Researcher: The target is a DNA cytosine methyltransferase from Aquabacterium sp. OR-4, possibly a single domain: MPRRAPRCLDLFCGAGGAGMGLHRAGFEVVGVDIHPQPYYPFTFRQGDALDADLEGFDLVWASPPCQAYTEMQRMHKNSAAHKDLVAPMRAKLQAWGGLWIMENVAGSPLRESLMLCGSMFGLRIAKHRFFEASFELPLLMPPCDHRDLYDPWHGKGRTADKMRAAQGTPWMPSSGGASRKRGETGDTNNAIPPAYSEFLGSHALVVIAGPNVGAKAPT

The starting minibinder is: MNRKIEQNLSLALKVLKKVEEGDYDEEQKRIKRILAINYIIHAFKLAEKTGEVEEAEEAFDEAKKRILR

Co-folded model of the target and the binder:
Amino acid sequence: MPRRAPRCLDLFCGAGGAGMGLHRAGFEVVGVDIHPQPYYPFTFRQGDALDADLEGFDLVWASPPCQAYTEMQRMHKNSAAHKDLVAPMRAKLQAWGGLWIMENVAGSPLRESLMLCGSMFGLRIAKHRFFEASFELPLLMPPCDHRDLYDPWHGKGRTADKMRAAQGTPWMPSSGGASRKRGETGDTNNAIPPAYSEFLGSHALVVIAGPNVGAKAPT
Amino acid sequence: MNRKIEQNLSLALKVLKKVEEGDYDEEQKRIKRILAINYIIHAFKLAEKTGEVEEAEEAFDEAKKRILR
């Protein structure tokens, strides 16, 4: 068997929240984003995720922008061009036919998604995110426990720093009030905790190492 | 025994073996243990549905011991 590290393509990679978790799980990570990402800590290629070449990767991770779904009213007013990147991304991933995970927020058009919460990993943040995959994901997560979370909406000074540290993204710029230019550069607010992608990436590595990754699992 | 029960138990033990043998930091080990626990719970739920809990008992006990190490 080859002894090279398995490779993951991190589409819509931002500043590398998902990428860091995938790296810690054991993947060689390559990030793609249409915007420059100077804080991305791994190999980075600027480009449109929908045009990316998926060949040669053992796993593809895709996190299309969530703003299209939480800001639907504004997007309908201005343009429908970026209204639903989930559907075209899914079509590309399905046509490729390999192992993939797609991440988004509540209310996005993901199918049969798993929800992860920071409290499931001992983090003092909730940050609910949803995951659709081409393969079976771990099914039984404990329920959320929000009794000991930092307050994300009233965090000031030290509280905001503690939340960024709890998320595990200290290399990223903060998403403070002057962050409009940073909306194009990934930041802590837009990232998932690396624990999520480490967990899911660790599972994906088990699937890659098990029987026949490219075919439907036998019954 | 149901193939999915065996599959999930095997996955859990593979992950736990990596934790025992690998050069991982404490957070990596923690995440892997959470994953292994999820495989074990999935296998247990399937065994309950198929009436095979007793048949799989030794494997469940082994997984528990490895988690508690």

All structures and outcomes here are computed rather than measured, and real binding may differ.

What does the binder swap K14H do?

Modeller: It scores below the starting design, which stays as the working design. Neither lysine nor histidine at this helix 1 position keeps in touch with the target, so the contacts don't explain the drop.

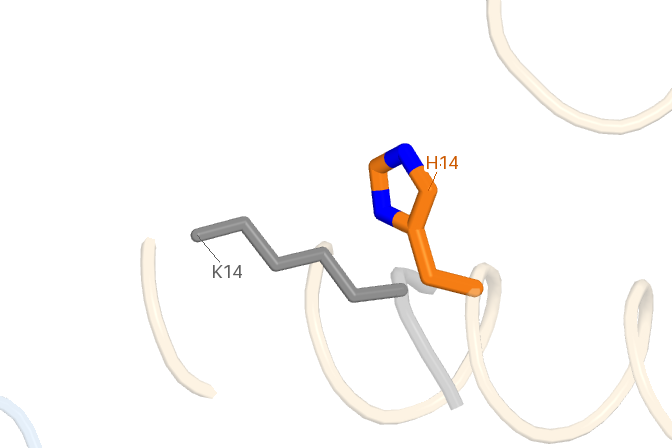
K14H, with the old side chain gray and the new one orange; target residues, blue in close-ups, are too distant to appear here. Only one of the repeated predictions is pictured each time, with dashes for its possible hydrogen bonds; some don't hold up in repeat predictions, and the text doesn't count them.

Researcher: And N38V, in helix 2?

Modeller: That outperforms the start in silico and is carried forward. Binder Asn38 rests against target Pro138, while valine also reaches Met141 and Phe199. A compact nonpolar side chain probably suits this greasy patch better than an amide.

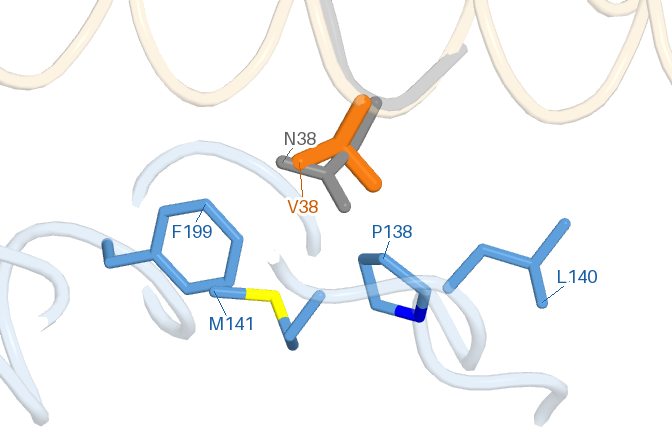
N38V beside target Pro138, Leu140, Met141 and Phe199.

Researcher: What about L11K?

Modeller: It is strongly disfavored by the calculation. Binder Leu11, in helix 1, lies against target Val206, and with lysine the binder has no reliable placement. Putting a charge into a hydrophobic contact is a likely cause.

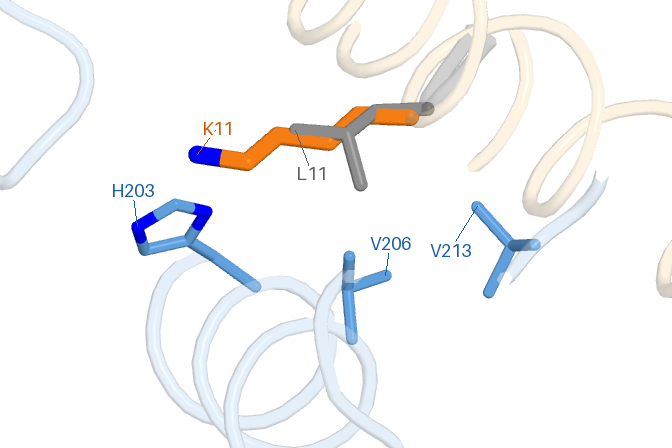
L11K laid onto the earlier design's pose, near target His203, Val206 and Val213.

Researcher: How does V38F fare?

Modeller: It scores far below the working design. Phenylalanine keeps target Met141 and Phe199 but trades Pro138 for Pro142, while binder Glu27 gains contact with target Arg24. The ring may be too bulky to sit as valine does.

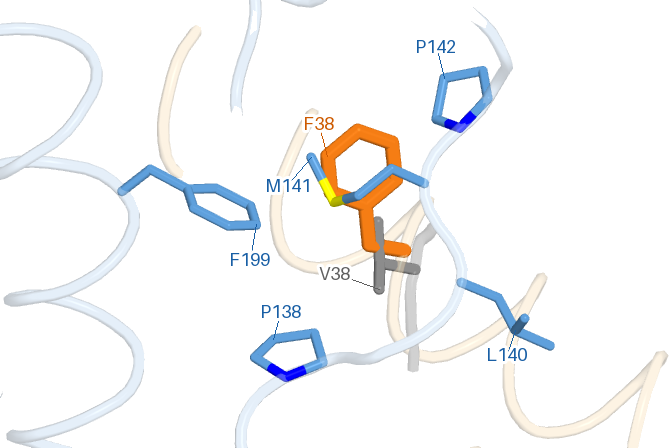
V38F among target Pro138, Leu140, Met141, Pro142 and Phe199.

Researcher: And I31L+I41F, both in helix 2?

Modeller: The pair is predicted to weaken binding greatly. Binder Ile31 nestles against target Ala195, Glu198 and Phe199, whereas binder Ile41 only grazes target Leu140. The variant cannot be placed with confidence, and either change of shape could be responsible.

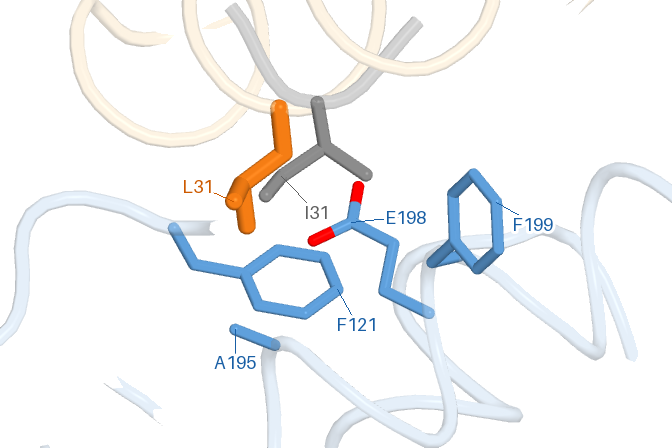
I31L with target Phe121, Ala195, Glu198 and Phe199.

Researcher: What happens with Q28D?

Modeller: It underperforms badly in silico. Binder Gln28, early in helix 2, hydrogen-bonds to the backbone of target Arg24. The shorter aspartate still touches Arg24 but loses that bond and sits near target Glu198, which probably repels it. The salt bridge from binder Asp25 to Arg24 also goes, and a new one from binder Lys32 to Glu198 apparently cannot compensate.

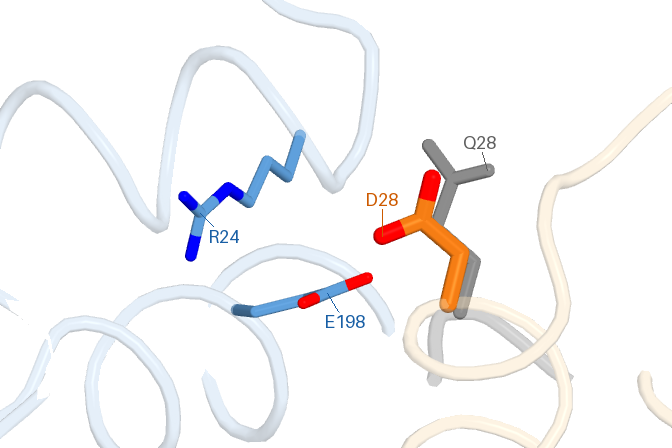
Q28D near target Arg24 and Glu198.

Researcher: And Y39Q?

Modeller: This swap is predicted to be highly deleterious. In helix 2, binder Tyr39 both leans on target His203 and hydrogen-bonds to it. With glutamine, the docking becomes uncertain, suggesting that a flexible amide cannot replace the ring and its hydroxyl.

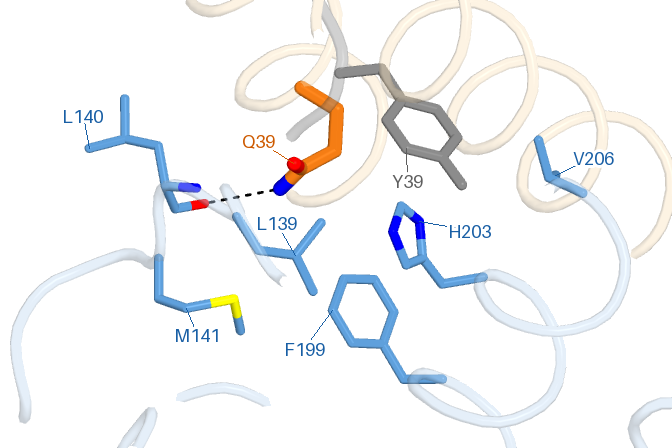
Y39Q with target Leu139, Leu140, Met141, Phe199, His203 and Val206.

Researcher: What about E6A+V15P, in helix 1?

Modeller: That step scores far below the working design, with no dependable complex. Binder Glu6 has no lasting contact, and binder Val15 just brushes target Val206. Proline may disrupt the helix, though its effect isn't separated from alanine's.

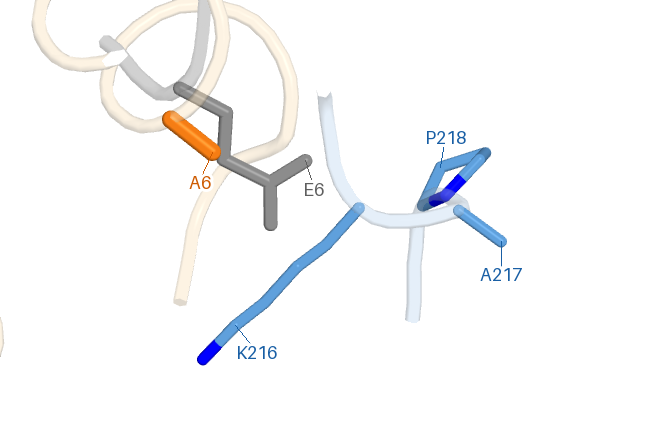
E6A overlaid on the earlier design's pose, near target Lys216, Ala217 and Pro218.

Researcher: How about I31R+Y39F?

Modeller: The calculation strongly disfavors it and settles on no clear binding mode. Arginine brings bulk and charge to binder Ile31's largely nonpolar seat, while phenylalanine lacks the hydroxyl for bonding to target His203. Either could account for the loss.

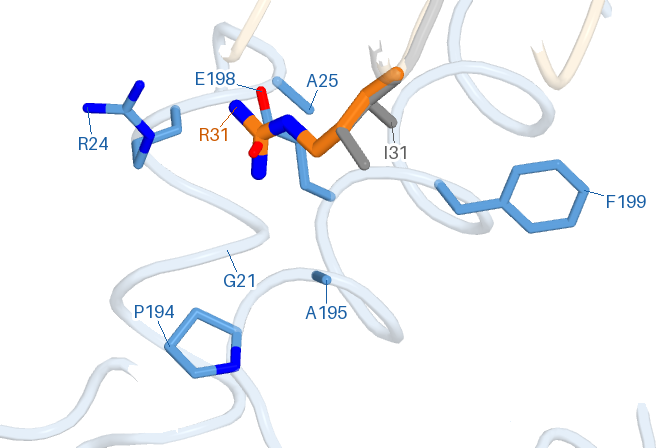
I31R laid onto the earlier design's pose, with target Gly21, Arg24, Ala25, Pro194, Ala195, Glu198 and Phe199.

Researcher: And L11V+I31L?

Modeller: It underperforms by a wide margin in silico, leaving the binder's position unresolved. Valine may fall short of target Val206, or leucine may fit poorly against target Ala195, Glu198 and Phe199. I31L again has a partner, so it cannot be blamed alone.

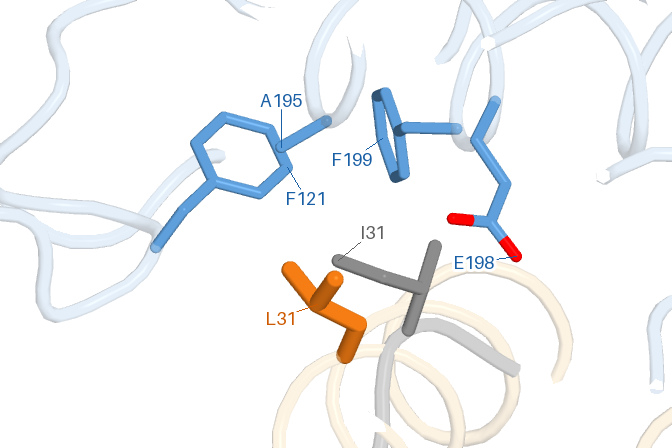
I31L beside target Phe121, Ala195, Glu198 and Phe199.

Researcher: What does E27Y+V38R do?

Modeller: It is predicted to weaken binding sharply, and no trustworthy arrangement emerges. Replacing binder Glu27, in helix 2, removes a negative charge near target Glu198. Arginine in binder Val38's hydrophobic patch may outweigh any relief, but tyrosine could contribute too.

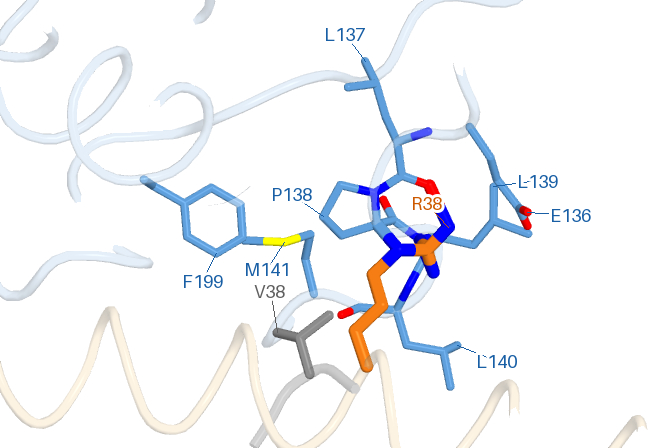
V38R with target Glu136, Leu137, Pro138, Leu139, Leu140, Met141 and Phe199.

Researcher: And E27L+K45E?

Modeller: This pair scores far below the working design, without a convincing placement. It removes the same like-charge pairing but also reverses the charge of binder Lys45, which lies against target Leu140 from further along helix 2. The contacts don't reveal which swap hurts.

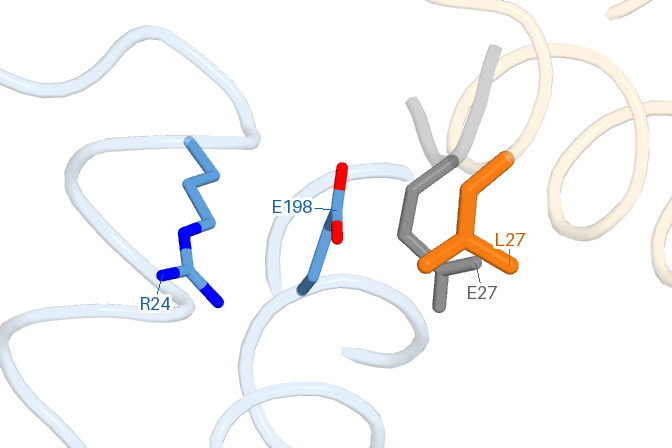
E27L near target Arg24 and Glu198.

Researcher: What about K14Y+Q28M?

Modeller: It is heavily disfavored by the calculation. Binder Tyr14 gains contact with target Val206, and binder Lys32 hydrogen-bonds to target Ser202. Methionine still touches target Arg24, but the backbone hydrogen bond disappears, as does binder Asp25's salt bridge. Q28D shares these losses, which suggests they matter.

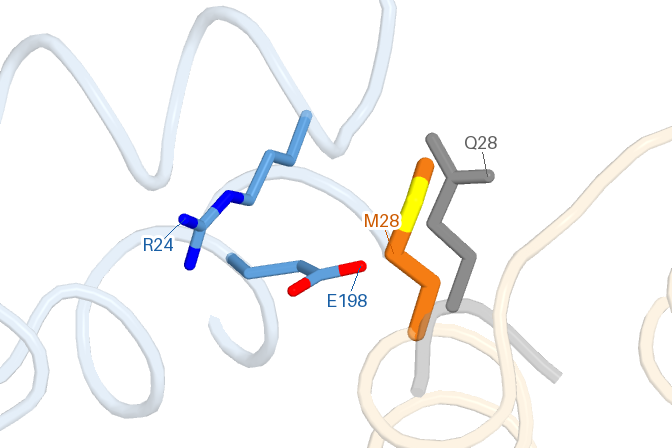
Q28M beside target Arg24 and Glu198.

Researcher: How does Q7R+V38N do?

Modeller: It underperforms the working design in silico. Binder position 7, in helix 1, has no stable contact either way. Asparagine hydrogen-bonds to the backbone of target Leu140 but gives up valine's nonpolar packing, probably a poor trade given the N38V result.

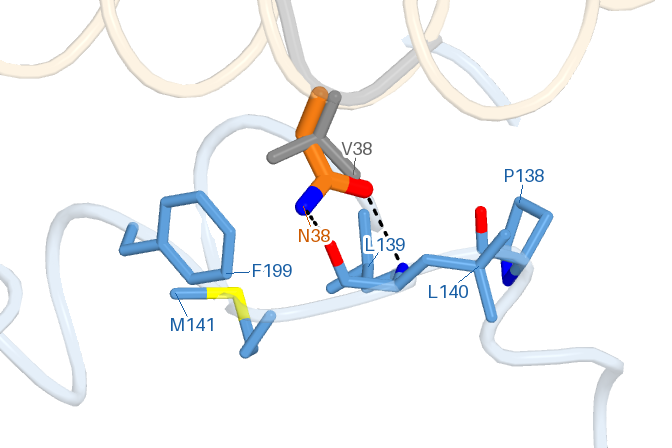
V38N with target Pro138, Leu139, Leu140, Met141 and Phe199.

Researcher: And K14H+H42N?

Modeller: That step is predicted to be beneficial and becomes the working design. In helix 2, binder His42 simply rests on target Leu140. Asparagine keeps that contact, adds target Pro138 and hydrogen-bonds to the backbone of target Leu139 and Leu140. Binder His14 now meets target Val213, and binder Ile41 reaches target Pro142. Since K14H alone scores below the start, Asn42 is the likelier contributor, but no variant isolates it.

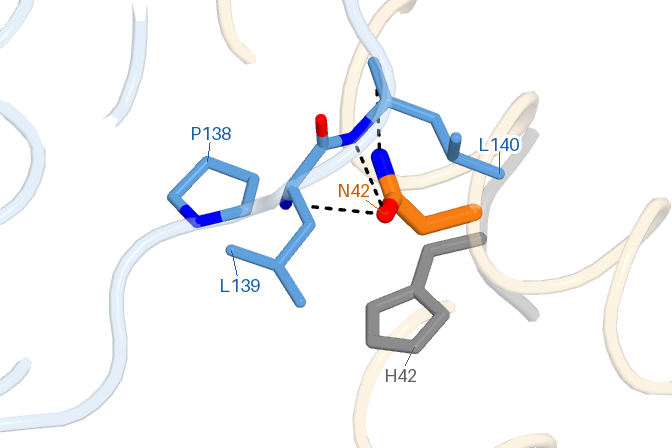
H42N against target Pro138, Leu139 and Leu140.

Researcher: What about K17N?

Modeller: It is predicted to be neutral and isn't kept. Neither side chain at this helix 1 position holds a contact with the target, which fits the lack of effect.

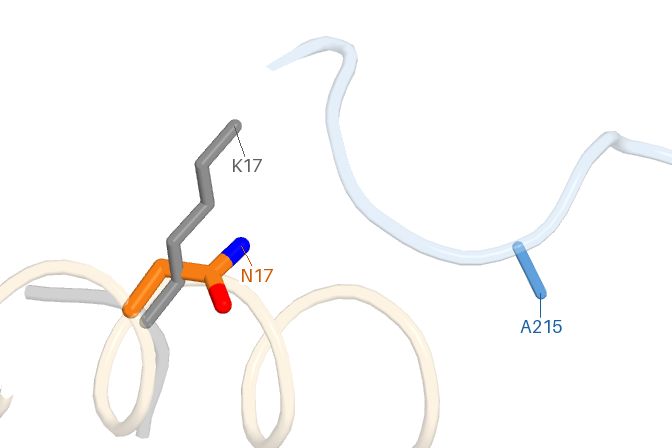
K17N near target Ala215.

Researcher: Which design is best overall?

Modeller: The one carrying K14H+N38V+H42N, which scores far above the start and has a confidently predicted interface: MNRKIEQNLSLALHVLKKVEEGDYDEEQKRIKRILAIVYIINAFKLAEKTGEVEEAEEAFDEAKKRILR

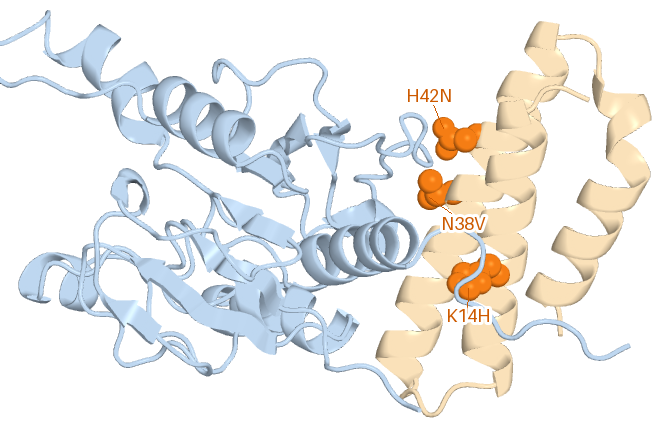
The whole final complex, with the target pale blue, the binder pale orange and the side chains changed by K14H+N38V+H42N as orange spheres.

Researcher: What does this target want from a binder?

Modeller: The predictions favor a nonpolar face on helix 2, with binder Ile31, Ile34, Leu35 and Val38 gathered around target Phe199. Position 38 does best small and hydrophobic, with valine ahead of both asparagine and phenylalanine. From helix 1, binder Leu11 supplies a nonpolar contact with target Val206.

Around that core, they favor well-placed polar groups: binder Asp25 and Gln28 engaging target Arg24, binder Tyr39 pairing with target His203, and binder Asn42 bonding to the backbone of the target's Leu139–Leu140 loop. The final model also links binder Arg30 to target Phe121's backbone and binder Lys4 to target Glu136, though no swap tests these.

They disfavor lysine at binder position 11, aspartate at 28 and glutamine at 39. Replacing Ile31, putting arginine at 38 or introducing proline into helix 1 also looks risky, although that evidence comes only from paired swaps.